The target is a Trm112 family protein from Nitrosopumilus sp. The site is a largely hydrophobic stretch of loop, bordered by charged residues and short helical segments, and the binder is a nanobody of 124 residues. All structures and binding effects here are computed rather than measured, so they could be mistaken.

Target sequence: MKKKMMEILVCPIDKHFPLEIFESNSKKDLVIEGALYCSECSRFYPILEEIPILLPDELRDKKQDLAFLENNKKILPEKIVNNALPWHL

Starting nanobody: QVQLQESGGGLEQAGDSLRLSCAASGLTDSIKSLGWFRQAPGKEREFVAYILGSRGRTYYTNSVKGRFTISRDNAKNTVYLQMNSLKPEDTAVYYCARLKYPFLMLEEGAFAYWGQGTQVTVSS

In silico complex, binder last:
């Protein structure tokens, strides 16, 4: 994800803007892996292979999301790893 | 110029299986991310399934989880939708689609490339 995309991305649930970004793997202005976070609803959205996954809860995959959190727990903040919606570790 | 062509639609009975194909042409790189939407008569187009990235992460709408499987063949630039345990409510025109922007969202405006559609009809 190009960091410039943060200027247009909103929470798919409540349309909150701006989202917070947390980078796990990035090159300059390109985020390869990381998370977006909505401070209004406390949801996180993974960034995988440069693509943010901005899906509503019913289309999320719990196994994939928990594996993402497990793989990124040393870098992502506790509010995402341990407390975020729709699920956490 | 990217072009998407669906095939494999038809008339099936409830409980039967069907495999749809989406062939992509005009790509300058390998197919990485494609998905399926469907539109039943008198309804809005809805998300069905999406395959994303080189790792092939998959996403499904709840009504098809466990019954439908999205897969791809990068050598043929083709994505498949295996539809098992078909139900009459699966009757729709199925569209292949590719993202317009480098983010996955459900809105149709997030998709720039659409196929012409293939009809799937499931009788009870």

Numbering runs sequentially along each chain, not by an antibody scheme. At the start, the nanobody's CDR3 lies along target Pro52 to Leu55, while its CDR2 meets target Leu48, Glu49, Ile51, Ile53, Leu55 and Gln64. Each variant is built from, and compared with, the best design so far, called the parent sequence.

## Variant 1: positions 59 and 102

Q: Is the variant with Tyr59 to Gln in CDR2 and Pro102 to Val in CDR3 predicted to bind worse than the parent sequence?

A: Yes, worse. In the parent, Tyr59 rests on target Ile53 and Leu55, and Pro102 grazes target Met5 and Glu50 to Pro52. The variant cannot be placed reliably, so its contacts are unknown. Neither substitution can be blamed alone, and both are dropped.

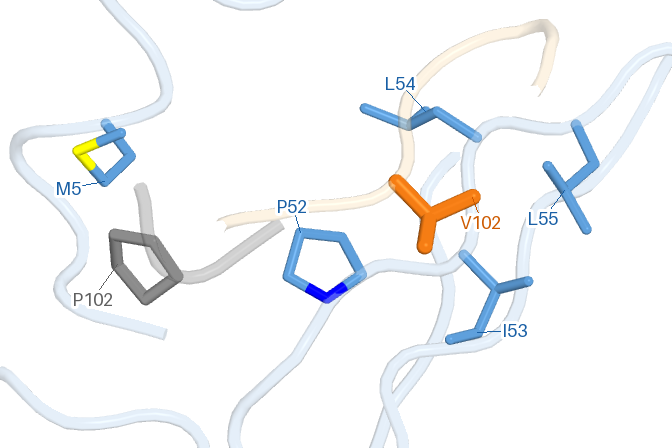
Pro102 to Val, laid onto the parent's pose near target Met5 and Pro52 to Leu55, with the old side chain gray, the new one orange and target residues blue. Here and below, any dashes link polar atoms that lie close in one sampled model; a bond that most other predictions lack is treated as absent in the text.

## Variant 2: positions 102 and 103

Q: Which tag fits the predicted binding of Pro102 to Met with Phe103 to Met, both in CDR3: better, worse or tie?

A: Tie. Met102 settles against target Ile51, which proline only brushed. Met103 keeps phenylalanine's contact with target Leu9 and Pro52 but not Met5. The binder also loses Leu52's contact with target Ile53 and Glu107's salt bridge to target Lys15. Gains and losses may cancel, and the parent stays.

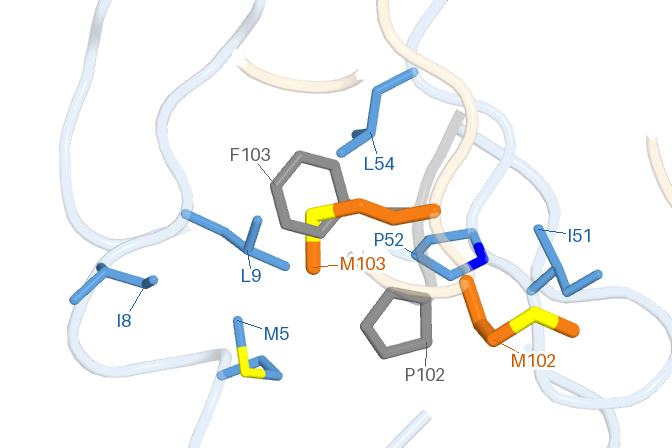
Pro102 to Met and Phe103 to Met, with target Met5, Leu9, Ile51 and Pro52.

## Variant 3: position 33

Q: Is Ser33 to Phe, in CDR1, likely to improve, impair or maintain binding?

A: It likely maintains it. Serine hardly reaches target Ile51, whereas the phenyl ring packs against it. Meanwhile, binder Lys65 loses its hydrogen bond to the backbone of target Glu58. The added hydrophobic contact brings no net gain, so Ser33 remains.

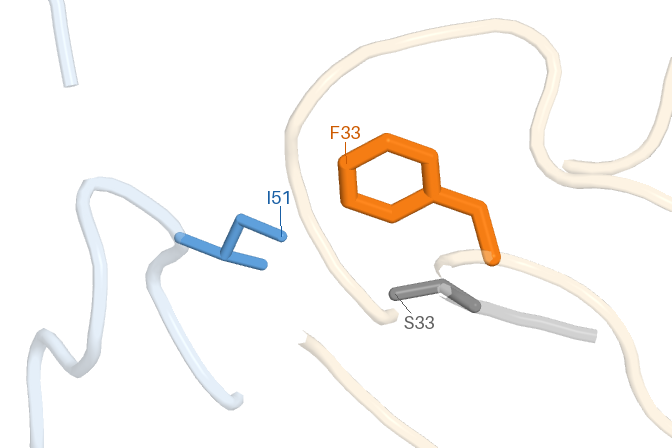
Ser33 to Phe, beside target Ile51.

## Variant 4: position 59

Q: What is the predicted verdict on Tyr59 to Val?

A: Neutral. The smaller side chain still meets target Leu55 but no longer Ile53. Hydrogen bonds from binder Thr58 to target Gln64 and binder Lys65 to target Glu58 also disappear. These losses leave it unclear why the variant holds level. Tyr59 is retained.

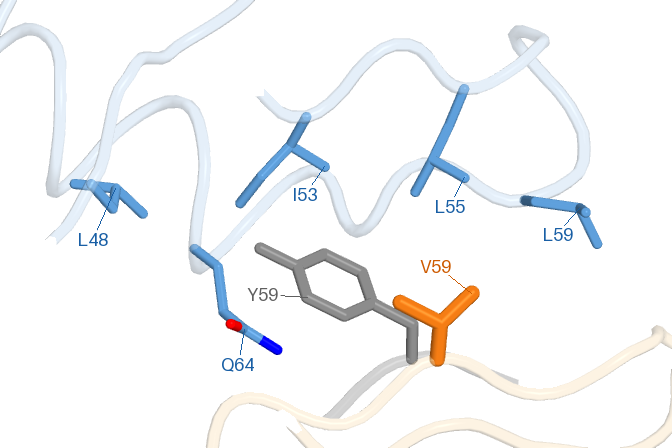
Tyr59 to Val, with target Leu48, Ile53, Leu55, Leu59 and Gln64.

## Variant 5: position 57

Q: Would Arg57 to Tyr, in CDR2, be expected to disrupt binding?

A: No, it is predicted to enhance binding greatly. Arginine lies against target Leu48 alone, while tyrosine covers target Leu48, Glu49 and Gln64. Nearby, binder Tyr59 gains contact with target Asp61. A broad, rigid ring probably fits this mixed polar and nonpolar surface better than a flexible charged chain. Tyr57 enters the parent sequence.

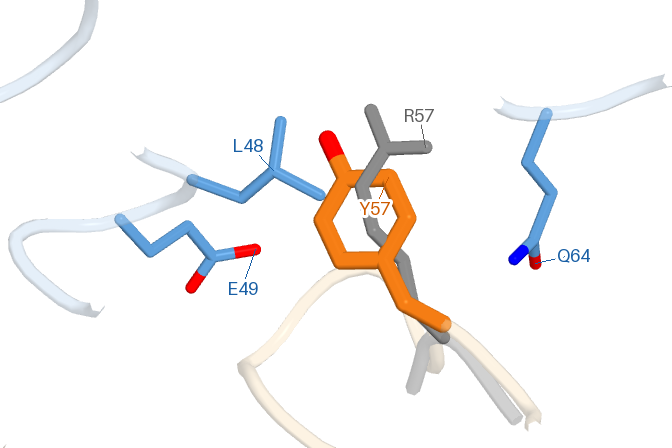
Arg57 to Tyr, with target Leu48, Glu49 and Gln64.

## Variant 6: position 108

Q: How should Glu108 to Ala, in CDR3, affect complex formation?

A: Complex formation is predicted to be disfavored. Neither side chain makes lasting contact with the target, so the contacts offer no explanation. Glutamate might matter through loop shape or overall charge, and it stays.

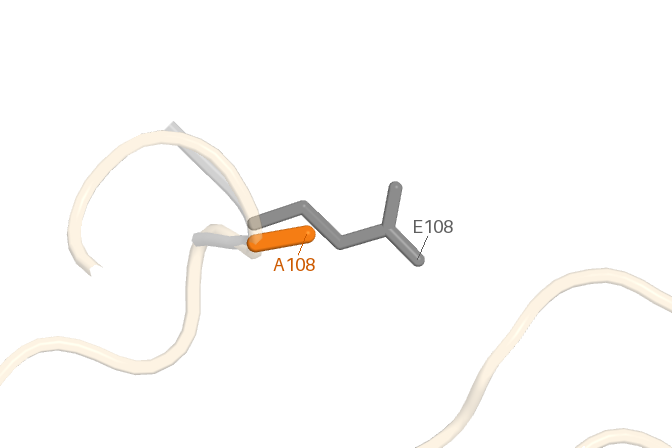
Glu108 to Ala, with no target residue close enough to draw.

## Variant 7: positions 102 and 104

Q: Is the variant with Pro102 to Gly and Leu104 to Pro predicted to bind worse than the parent sequence?

A: Yes, far worse. Leu104, in CDR3, forms backbone hydrogen bonds with the backbone of target Pro52 and Leu54, and its side chain lies on target Ile53 and Leu55. Pro104 contacts target Ile51 and Ile53 but loses that pairing, and binder Met105 leaves target Leu54. Gly102 only skims target Ile51.

Proline has no backbone NH to donate, which makes it a plausible culprit, though glycine could also loosen the loop. Neither is kept.

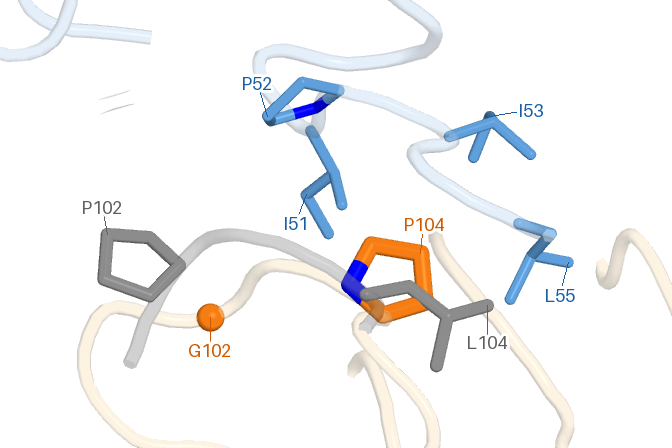
Pro102 to Gly and Leu104 to Pro, with target Ile51, Pro52, Ile53 and Leu55.

## Variant 8: position 104

Q: Which tag fits the predicted binding of Leu104 to Arg: better, worse or tie?

A: Worse, by a wide margin. The binder shifts, and Arg104 rests on target Leu54 without leucine's backbone pairing or its contact with target Ile53 and Leu55. Binder Leu52, Phe103 and Met105 lose their contacts with target Ile53, Leu9 and Leu54, respectively. Arginine does have a backbone NH, so the likely problem is a long, charged side chain on a hydrophobic surface. Leu104 stays.

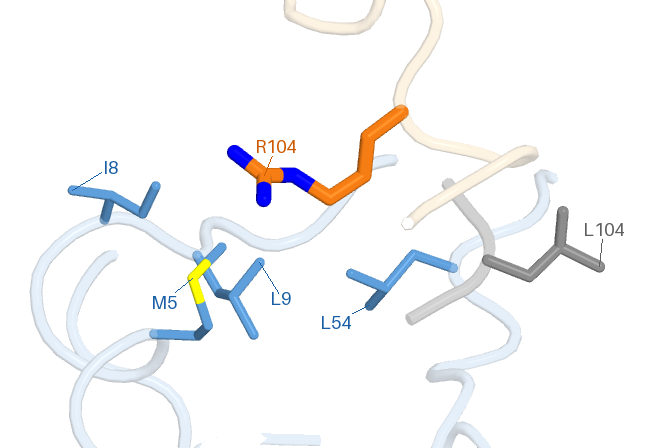
Leu104 to Arg, with the old binder laid onto the new pose near target Met5, Ile8, Leu9 and Leu54.

## Variant 9: positions 54 and 55

Q: Is Ser54 to Arg with Arg55 to Gly, both in CDR2, likely to improve, impair or maintain binding?

A: It likely maintains it. Arg54 keeps the backbone hydrogen bond to target Glu49 and replaces serine's side-chain bond with packing. Gly55 loses its backbone bond to that glutamate, but binder Gly53 gains one. Binder Leu52 trades target Ile51 for Leu48 and Glu49, and binder Tyr57 leaves target Gln64. The loop seems to rearrange its grip without improving it, so the parent stands.

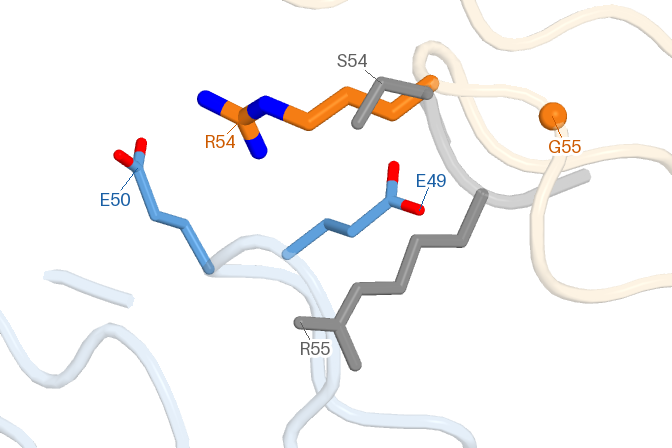
Ser54 to Arg and Arg55 to Gly, with target Glu49 and Glu50.

## Variant 10: position 52

Q: What is the predicted verdict on Leu52 to Ser, in CDR2?

A: Detrimental. Leucine sits against target Ile51 and Ile53, whereas serine hydrogen-bonds to target Glu49. Binder Arg55 picks up packing with target Glu49, and binder Leu99 with target Ile51, but these apparently cannot replace leucine's hydrophobic cover. Leu52 remains.

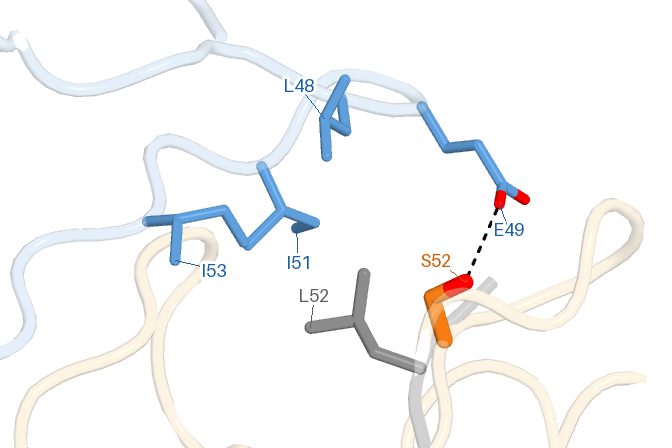
Leu52 to Ser, with target Leu48, Glu49, Ile51 and Ile53.

## Variant 11: position 59

Q: With Tyr57 now in the parent sequence, would Tyr59 to Val be expected to disrupt binding?

A: Yes, predicted binding is weaker. Tyr59 spans target Ile53, Leu55 and Asp61, while valine meets target Leu55 and Leu59. Binder Tyr57 leaves target Glu49, contacting target Ile53 and hydrogen-bonding to target Asp65 instead. The same substitution was neutral beside Arg57, which suggests that the two tyrosines support each other's placement. Tyr59 is kept.

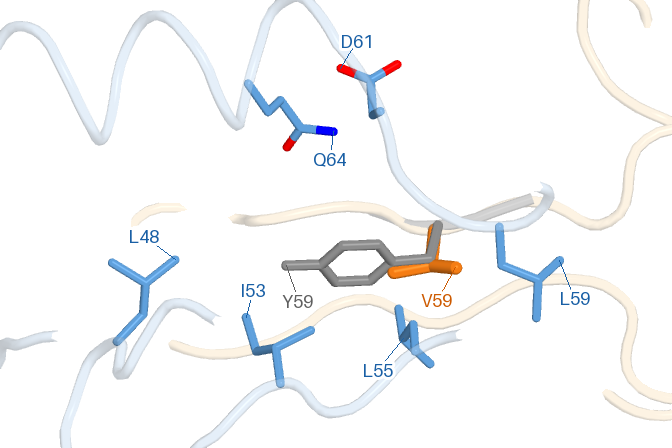
Tyr59 to Val, with target Ile53, Leu55, Leu59 and Asp61.

## Variant 12: position 59

Q: How should Tyr59 to His affect complex formation?

A: Complex formation is predicted to be strongly disfavored. Histidine keeps target Leu55 and reaches target Arg60, but gives up target Ile53 and Asp61. Valine loses these too at less cost, so histidine's polarity may be an added burden on this hydrophobic patch. The parent is unchanged.

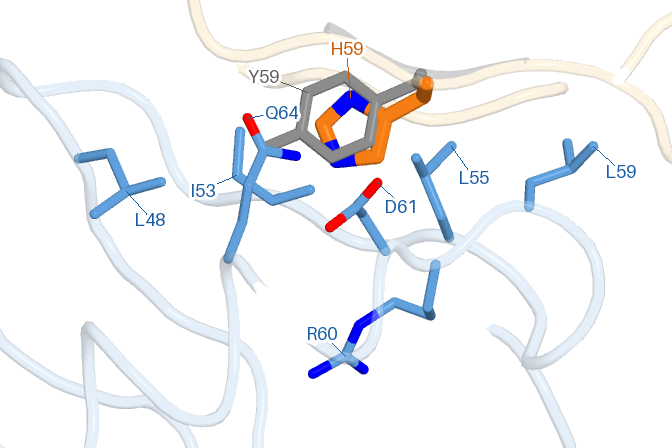
Tyr59 to His, with target Ile53, Leu55, Arg60 and Asp61.

## Variant 13: position 58

Q: Is the Thr58 to Gly variant, altered in CDR2, predicted to bind worse than the parent sequence?

A: Yes, much worse. The backbone hydrogen bond to target Gln64 survives. Binder Tyr59 loses target Asp61, and binder Leu52 gains target Leu48. Such small changes hardly explain the drop, but glycine may make the backbone between Tyr57 and Tyr59 too flexible. Thr58 stays.

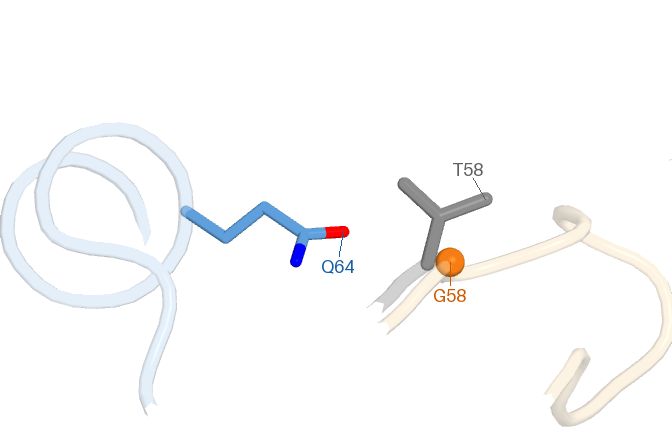
Thr58 to Gly, beside target Gln64.

## Variant 14: position 58

Q: Which tag fits the predicted binding of Thr58 to Tyr: better, worse or tie?

A: Tie. Tyrosine keeps the backbone bond to target Gln64 and also packs against that residue, while binder Tyr57 loses it. Binder Pro102 gains target Met5. Binder Tyr59 again loses target Asp61, so that loss alone is unlikely to explain the glycine result. Having a side chain here may matter more than its size. Thr58 is retained.

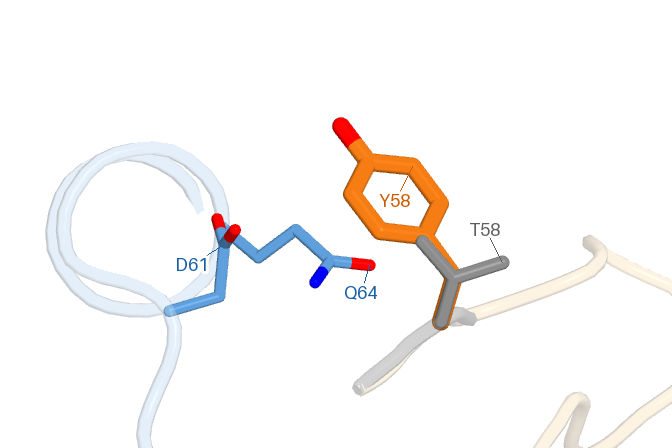
Thr58 to Tyr, with target Asp61 and Gln64.

## Variant 15: positions 54 and 112

Q: Is Ser54 to Arg in CDR2 with Ala112 to Gly in CDR3 likely to improve, impair or maintain binding?

A: It likely improves it. Arg54 retains the backbone hydrogen bond to target Glu49 but lacks serine's side-chain bond, and position 112 has no persistent target contact either way. The contacts do not account for the gain. Extra positive charge near the glutamate could help, now that Arg55 is kept, as could a change in CDR3 shape. Neither substitution is tested alone, and both join the parent sequence.

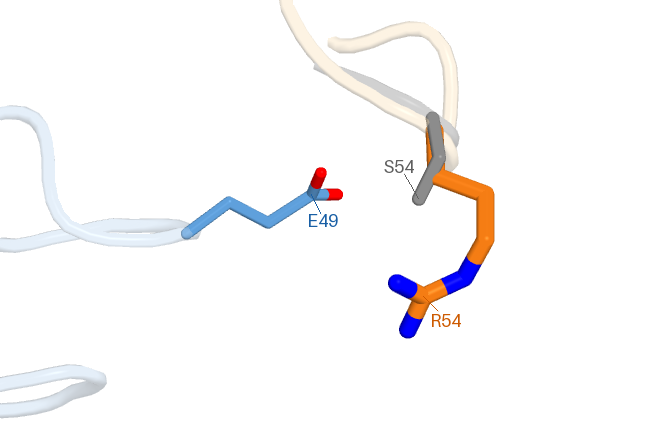
Ser54 to Arg, beside target Glu49.

## Variant 16: position 99

Q: What is the predicted verdict on Leu99 to Arg, in CDR3?

A: Beneficial. Leucine makes no steady contact, whereas the longer arginine packs against target Ile51. Binder Phe103 gains target Leu54, and binder Leu106 trades target Pro56 for Leu55. In the framework, Asn62 stops packing against target Glu58, and Lys65 loses a hydrogen bond to the backbone of target Arg60. Arginine's reach, and perhaps a better-seated CDR3, appear to outweigh these losses. Arg99 is carried forward.

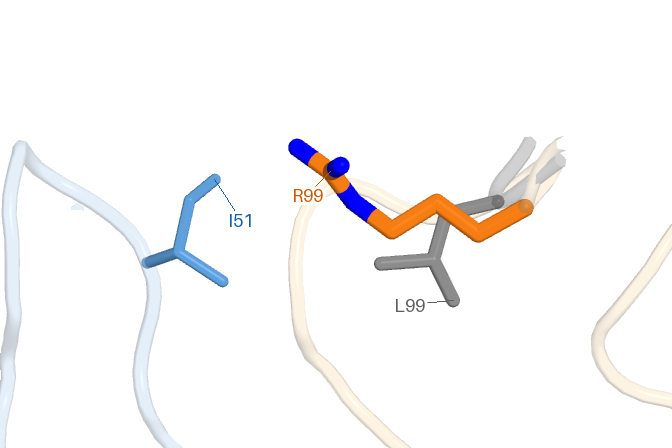
Leu99 to Arg, beside target Ile51.

## The resulting design

The best design overall combines Ser54 to Arg, Arg57 to Tyr, Leu99 to Arg and Ala112 to Gly. It is predicted to bind far better than the starting nanobody, with a confidently modelled interface.

Final sequence: QVQLQESGGGLEQAGDSLRLSCAASGLTDSIKSLGWFRQAPGKEREFVAYILGRRGYTYYTNSVKGRFTISRDNAKNTVYLQMNSLKPEDTAVYYCARRKYPFLMLEEGAFGYWGQGTQVTVSS

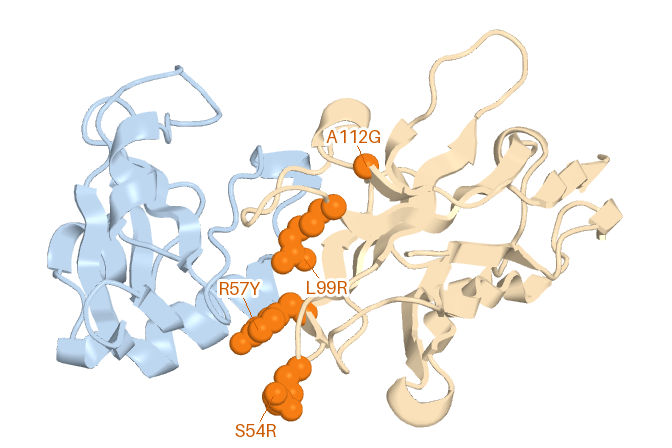
The final complex, with the target pale blue, the binder pale orange and side chains that differ from the start shown as orange spheres.

## What this target wants

The predictions favor a hydrophobic CDR3 anchored by Leu104, whose backbone pairs with target Pro52 and Leu54 and whose side chain covers target Ile53 and Leu55. Around it, binder Phe103 meets target Met5, Leu9, Pro52 and Leu54, and binder Met105 and Leu106 cover target Leu54, Leu55 and Leu59.

In CDR2, they favor tyrosine at 57, against target Leu48, Glu49 and Gln64, together with tyrosine at 59, against target Ile53, Leu55 and Asp61. Between them, threonine or tyrosine serves at 58. Target Ile51 is well met by binder Leu52 and the long side chain of Arg99, while binder Arg54 and Arg55 hold target Glu49 through their backbones.

The predictions argue against arginine at binder position 104, and probably proline too. They also disfavor serine at 52, glycine at 58, histidine or valine at 59 once Tyr57 is present, and alanine at 108, even though that position makes no steady contact with the target.